The target, a DUF3301 domain-containing protein from Oceanospirillaceae: MLGWLYFLTACVLLYLFWNRQQQAKSMALKAVRKHCQQEDVQLLDDTLVMSGMAVRRGPGGWRLHREFRFEFSSTGDERYEGKVTLAGRHIIGLRLQAHRIH

The starting design, an 86-residue minibinder: SEEEIEDILTEINLKILIIFLKDDIRDLKDLIEELKEIGGGDEEEEEELKQQIIQTIINIIVLIIQIIINIIVFIIRLLERALKNQ

Predicted starting complex, target first:
């Protein structure tokens, strides 16, 4: 009897975790595109991948931190790496590797 | 015993669900405040915030329903034990 309840709860939690993961990736992608536009560099398509995940203590308690790695090009013939970090749904850091502008 | 295991699992389920609910409610408040600050100047950004708010509300509703289901099942089990002990 109660086995189905625990299974259903697990399914709901997995769905919600998956949904949060997709939302975090979408937010990270939007922030990276905006920042790359501001820095006059080109984000390489489909290079955003999650590189890390950790639960850390923050101002509102414990939050899941997600780190994403991406690649960009400043002149079109080289690749540089960037990272964006989220605490829950909030972007707390975005960093681009040192790159040649001209 | 099996009853003790089931009580422990129900308690764990509720605690996890409540943690998710509190987190989503906080995110909803932050998203609504961001929408008010935009003021309608950027239509694309406003639409994106509206979509995120809608998804967060849906997630909150799903969490509330799951919490209610767990509570109802727990209450039914408590009533069954009370009747058995008579």
């Amino acid at each position: 009897m109660l086995g189905w309840l625990y299974f259903l709860t697990a399914c709901v939690l997995l769905y919600l975790f998956w949904n949060r993961q997709q939302q975090a990736k979408s937010m990270a992608l939007k922030a990276v595109r905006k920042h790359c536009q501001q820095e006059d560099v080109q984000l390489l398509d489909d290079t955003l991948v999650m590189s890390g995940m950790a639960v850390r203590r923050g101002p509102g308690g414990w939050r899941l931190h997600r780190e994403f790695r991406f690649e960009f090009s400043s002149t079109g013939d080289e690749r540089y790496e960037g990272k964006v970090t989220l605490a829950g749904r909030h972007i707390i850091g975005l960093r681009l590797q040192a790159h040649r502008i001209h | 015993s099996e009853e003790e295991i089931e009580d422990i699992l129900t308690e764990i389920n509720l605690k996890i669900l409540i943690i998710f609910l509190k987190d989503d409610i906080r995110d909803l408040k932050d998203l609504i405040e961001e929408l008010k600050e935009i003021g309608g100047g950027d239509e694309e950004e406003e639409e994106e915030l509206k979509q995120q708010i809608i998804q967060t509300i849906i997630n909150i509703i799903v969490l509330i329903i799951q919490i209610i289901i767990n509570i109802i099942v727990f209450i039914i089990r408590l009533l069954e034990r009370a009747l058995k002990n008579q």

The site ran along a largely hydrophobic helical stretch of the target, including L2, L5, Y6, T9, L13 and L16, to a basic region formed by R20, K30, R63 and R89. Both binder helices lay against the hydrophobic stretch, while the binder's acidic D23, D24, D27 and E48 met the basic region.

All structures and changes in binding described here were computed, not measured. Each trial edited the best design so far, called the reference, which at first was the starting design.

Trial 1 made E6W/N13L/F20L/N70L, and per the model, binding moved neither up nor down to any clear degree. Binder W6 and L13 still lay against target Y6, but L20 gave up the phenylalanine's packing on target L13, L16 and R20, and L70 lost the asparagine's hydrogen bond to target T9. Binder I16 and L17 also lost some packing. A more hydrophobic surface evidently did not make a closer fit, and the edits were dropped.

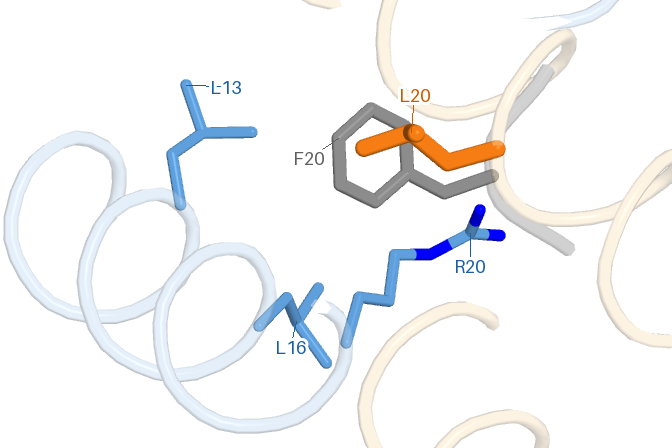
F20L with target L13, L16 and R20, showing the old side chain in gray, the new one in orange and target residues in blue. The close-ups each come from a single predicted structure, whose polar contacts are dashed; the text goes by what most predictions agree on, which may be fewer bonds.

When trial 2 introduced Q52E into the binder's second helix, binding was predicted to stay about the same. The glutamine had only grazed target M27 and R89, whereas the glutamate formed a salt bridge with R89. Pairing charges costs them some of their hydration, which may have offset the attraction. The reference stayed as it was.

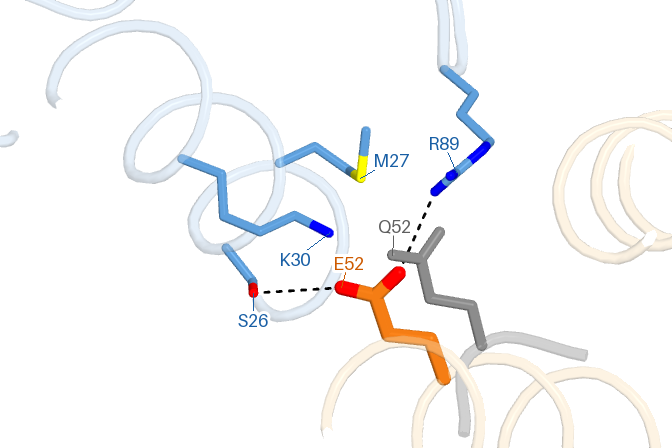
Q52E with target S26, M27, K30 and R89.

Trial 3 examined T10M in the first helix, and the computed result was parity with the reference. The threonine's hydrogen bond to target Y6 gave way to methionine packing against target L2, and binder N13 gained a hydrogen bond to target T9. The exchange appeared to be roughly even, and T10 was retained.

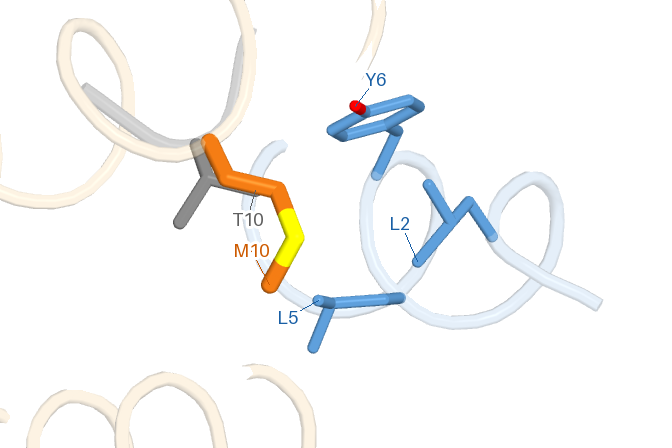
T10M with target L2, L5 and Y6.

Under D24S/L31F, in trial 4, predicted affinity went down sharply. In the reference, binder D24 had formed a salt bridge with target R20, and L31 had rested against target R89. The variant could not be placed reliably on the target, so its contacts were unknown. Removing a negative charge from the first helix or adding a bulky ring could each have hurt beside these arginines, but the trial did not separate them.

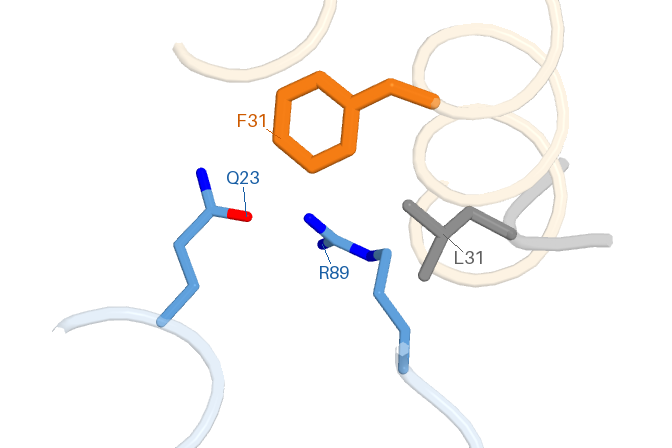
L31F, with the variant laid onto the earlier design's pose, beside target Q23 and R89.

Trial 5 made E6R/V62L, and modelled binding moved downward. Binder E6 had contacted target L2 and Y6, while V62 had only brushed target V12. No dependable arrangement emerged for the variant, so contacts could not show whether the charge reversal or the larger hydrophobic side chain was responsible. Neither edit was kept.

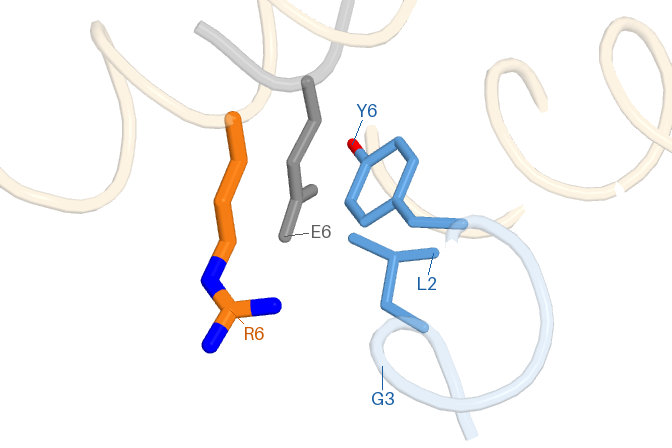
E6R with target L2, G3 and Y6.

With L17N/E48L/Q66E/R77Q introduced in trial 6, binding was predicted to weaken. All four binder residues had touched the target: L17 at T9 and L13, E48 at K30, Q66 at T9, and R77 at L2. The variant's position on the target was uncertain. Placing a polar asparagine and a charged glutamate against a mostly hydrophobic helix was a plausible cost, though no single edit could be blamed. The starting design remained the reference.

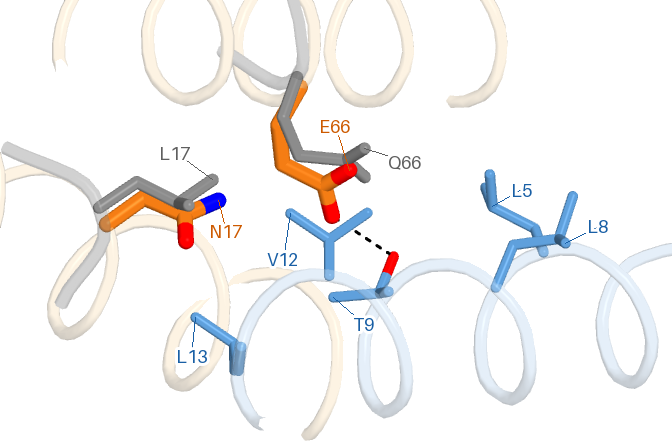
Q66E and L17N with target L5, L8, T9, V12 and L13.

Trial 7 examined D24E/Q52E, and the result was a predicted gain over the reference. Binder E52 again paired with target R89. The longer E24 made only slight contact with target R20, which formed a salt bridge with binder D27 instead and lost its backbone hydrogen bond with binder F20. Since Q52E alone had made little difference, the gain seemed to need D24E, by itself or together with E52, perhaps through this rearrangement of charge pairs. Both edits were carried forward.

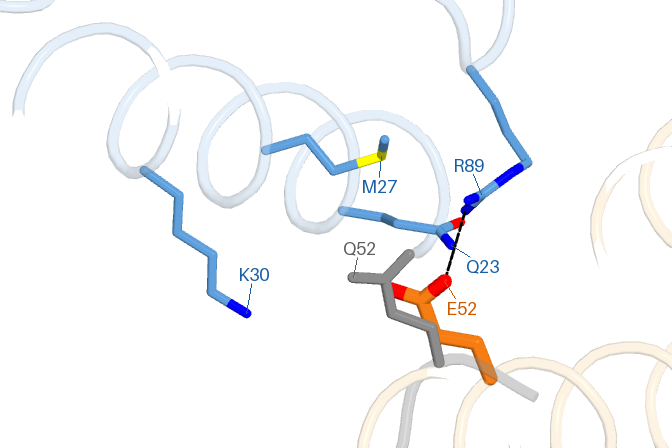
Q52E with target Q23, M27, K30 and R89.

Under E52K, in trial 8, computed affinity went down. The salt bridge to target R89 was replaced by a positive lysine close to that positive arginine, making repulsion the likely cause. This fitted the earlier trials, in which binder position 52 had accepted both a neutral and an acidic side chain. E52 stayed.

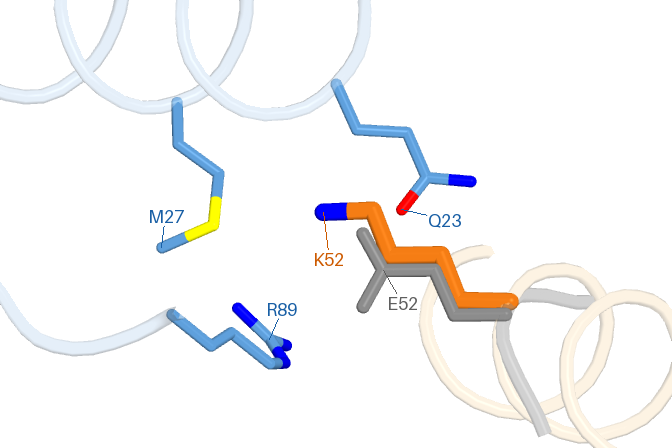
E52K with target Q23, M27 and R89.

Trial 9 made T10V/E48G, and per the model, binding hardly moved. Valine resembles threonine in shape but has no hydroxyl, so the hydrogen bond to target Y6 disappeared, while glycine removed the salt bridge to target K30. Elsewhere, binder Q66 and V73 gained packing against target V12 and W4, respectively, and binder D30 lost it at target H90. The lost interactions were presumably minor or compensated. The edits were not kept.

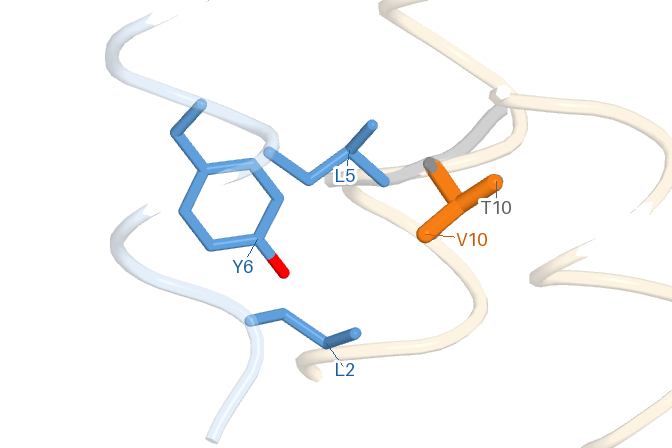
T10V with target L2, L5 and Y6.

When trial 10 introduced L31E into the first helix, binding was predicted to improve. Leucine had simply leaned on target R89. Glutamate preserved that packing and added a salt bridge to R89 and a hydrogen bond to target Q23. An arginine offers both a hydrocarbon stem and a charged tip, and glutamate probably suited it by engaging both. This variant became the reference.

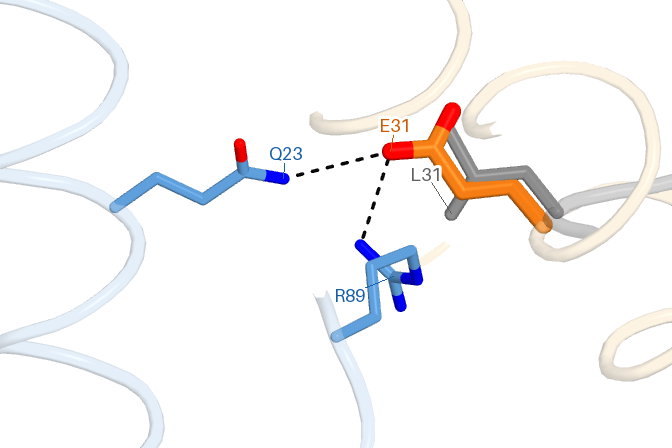
L31E with target Q23 and R89.

Trial 11 examined Q66L/N70H, a turn apart on the second helix, and the computed result was a gain. Both original amides had hydrogen-bonded to target T9. Afterward, binder L66 lay against target L8 and V12, H70 against target L5 and T9, and I69 against target L5, although binder N13 and I16 lost some packing. Covering this nonpolar face may have been worth more than the hydrogen bonds. The edits were carried forward together, with their separate contributions unknown.

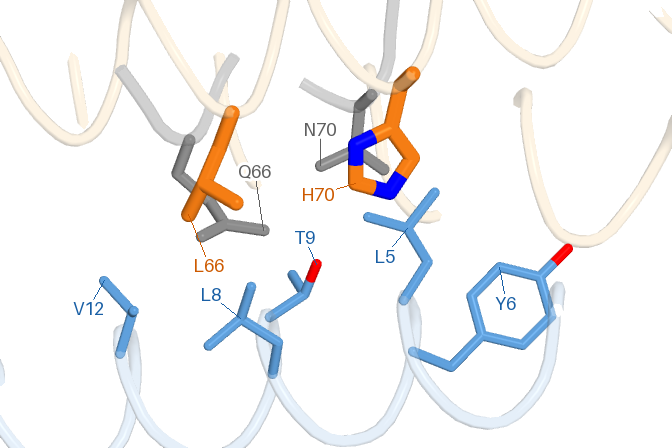
Q66L and N70H with target L5, Y6, L8, T9 and V12.

Under T10V alone, in trial 12, predicted affinity held steady. The hydrogen bond to target Y6 was lost again, the valine only skimmed target L2, and binder I69 slipped off target L5. Together with the earlier methionine and valine variants, this suggested that the hydroxyl at binder position 10 contributed little. The reference kept T10.

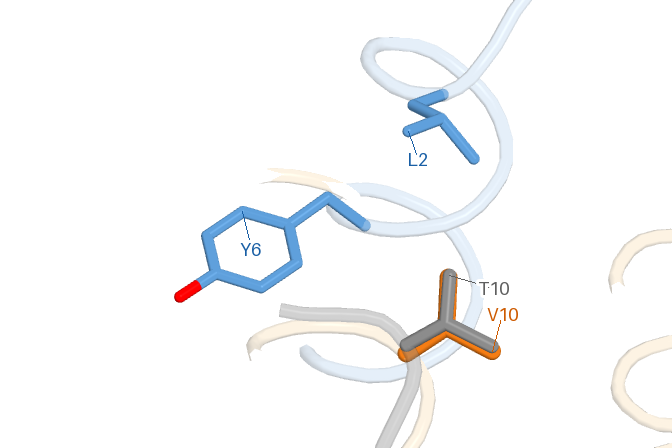
T10V with target L2 and Y6.

Trial 13 made I5A/E6T/D23F/L79K, and modelled binding moved upward. Binder D23 had by then no lasting contact with the target, whereas F23 reached V55 and W62 on the target's strands. At binder position 6, packing against target L2 gave way to a backbone hydrogen bond with target Y6. Positions 5 and 79 made no stable contact before or after.

Nearby, binder R26 regained a hydrogen bond to the backbone of target G60, and elsewhere V73 met target L2, while binder N13 and V62 lost packing. An aromatic ring on a hydrophobic patch was an attractive explanation, but D23F was never tested alone. All four edits entered the reference.

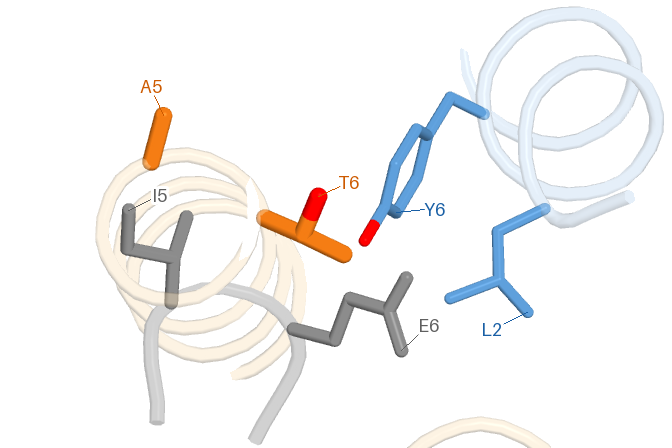
E6T and I5A with target L2 and Y6.

With F20L/F23M introduced in trial 14, binding was predicted to weaken greatly. Binder F20 had covered target L13 and L16, but leucine scarcely reached L13, and M23 did not hold the contacts with target V55 and W62. Binder L17 also came away from target T9 and L13, although the second helix picked up some contacts. F20L had been tolerated among the edits of trial 1, so the loss may have come from F23M or from removing both rings at once. Both phenylalanines were retained.

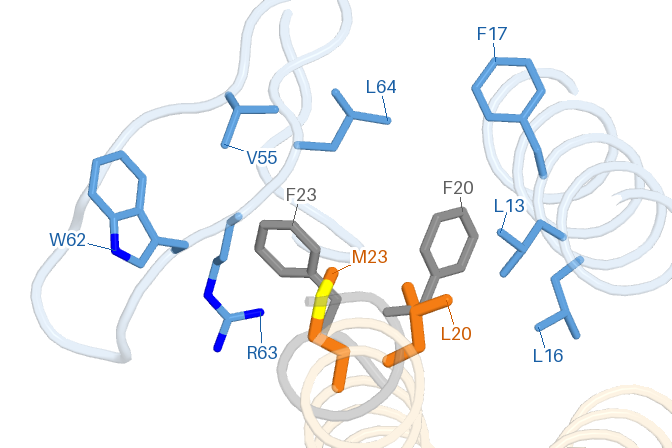
F20L and F23M with target L13, L16, F17, V55, W62, R63 and L64.

Trial 15 examined I61K/I76T, and the prediction was parity with the reference. Neither position on the second helix engaged the target consistently before or after, which probably explained why polar side chains could replace the isoleucines with so little effect. The edits were set aside.

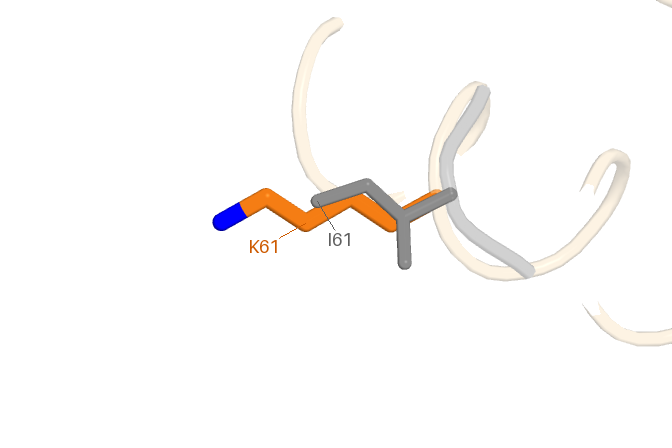
I61K, with no target residue near enough to be drawn.

Under R26Q/F74L, in trial 16, computed affinity held steady. Glutamine still rested against target R63 and removed the neighboring positive charge, but it lost the hydrogen bond to the backbone of target G60. Those effects may have cancelled. Binder position 74 stayed off the interface with either side chain, and the reference was unchanged.

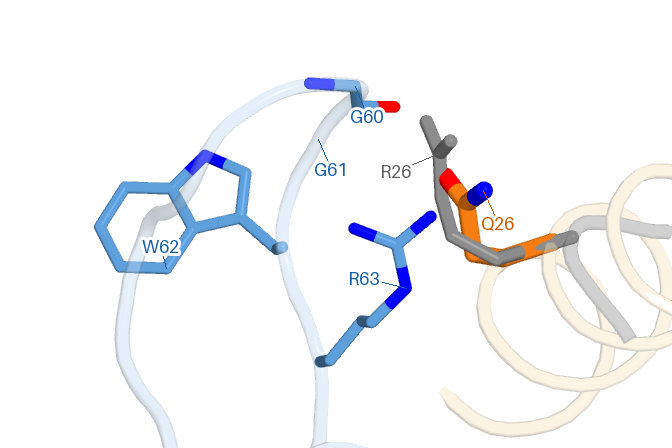
R26Q with target G60, G61, W62 and R63.

The best design overall came from trial 13 and carried I5A/E6T/D23F/D24E/L31E/Q52E/Q66L/N70H/L79K. Its predicted binding was far better than that of the starting design, and its interface was modelled with confidence.

Its sequence: SEEEATDILTEINLKILIIFLKFEIRDLKDEIEELKEIGGGDEEEEEELKQEIIQTIINIIVLIILIIIHIIVFIIRLKERALKNQ

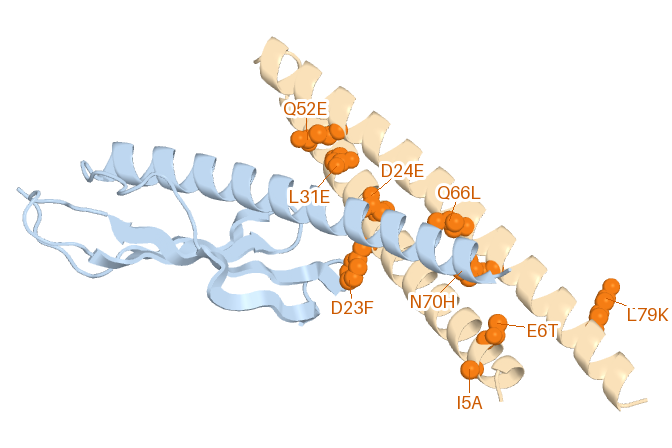
The whole final complex, with the target in pale blue, the binder in pale orange and the side chains that differ from the start as orange spheres.

Along the target's hydrophobic surface, the predictions favored nonpolar and aromatic side chains that fitted closely. On the binder's first helix, L17 and F20 covered target T9, L13 and L16, and F23 reached target V55 and W62. On the second, L63, L66, I69, H70 and V73 followed the target helix from L16 back to L2. Support for these choices came from the modelled contacts and from grouped edits.

At the basic region, the predictions favored acidic binder residues. The clearest case was E31 beside target R89, followed by E24 and E52 as a pair, which in the final model formed salt bridges with target R20 and R89, respectively. Binder D27, D30 and E34 extended that network, while positions 10, 26, 48, 61, 74 and 76 each tolerated substitution. The predictions argued against a positive charge at binder position 52 and against replacing both rings at 20 and 23. Less certainly, because the edits came in groups, they discouraged losing the acid at 24, a bulky ring at 31, arginine at 6, leucine at 62, a polar residue at 17 and a negative charge at 66.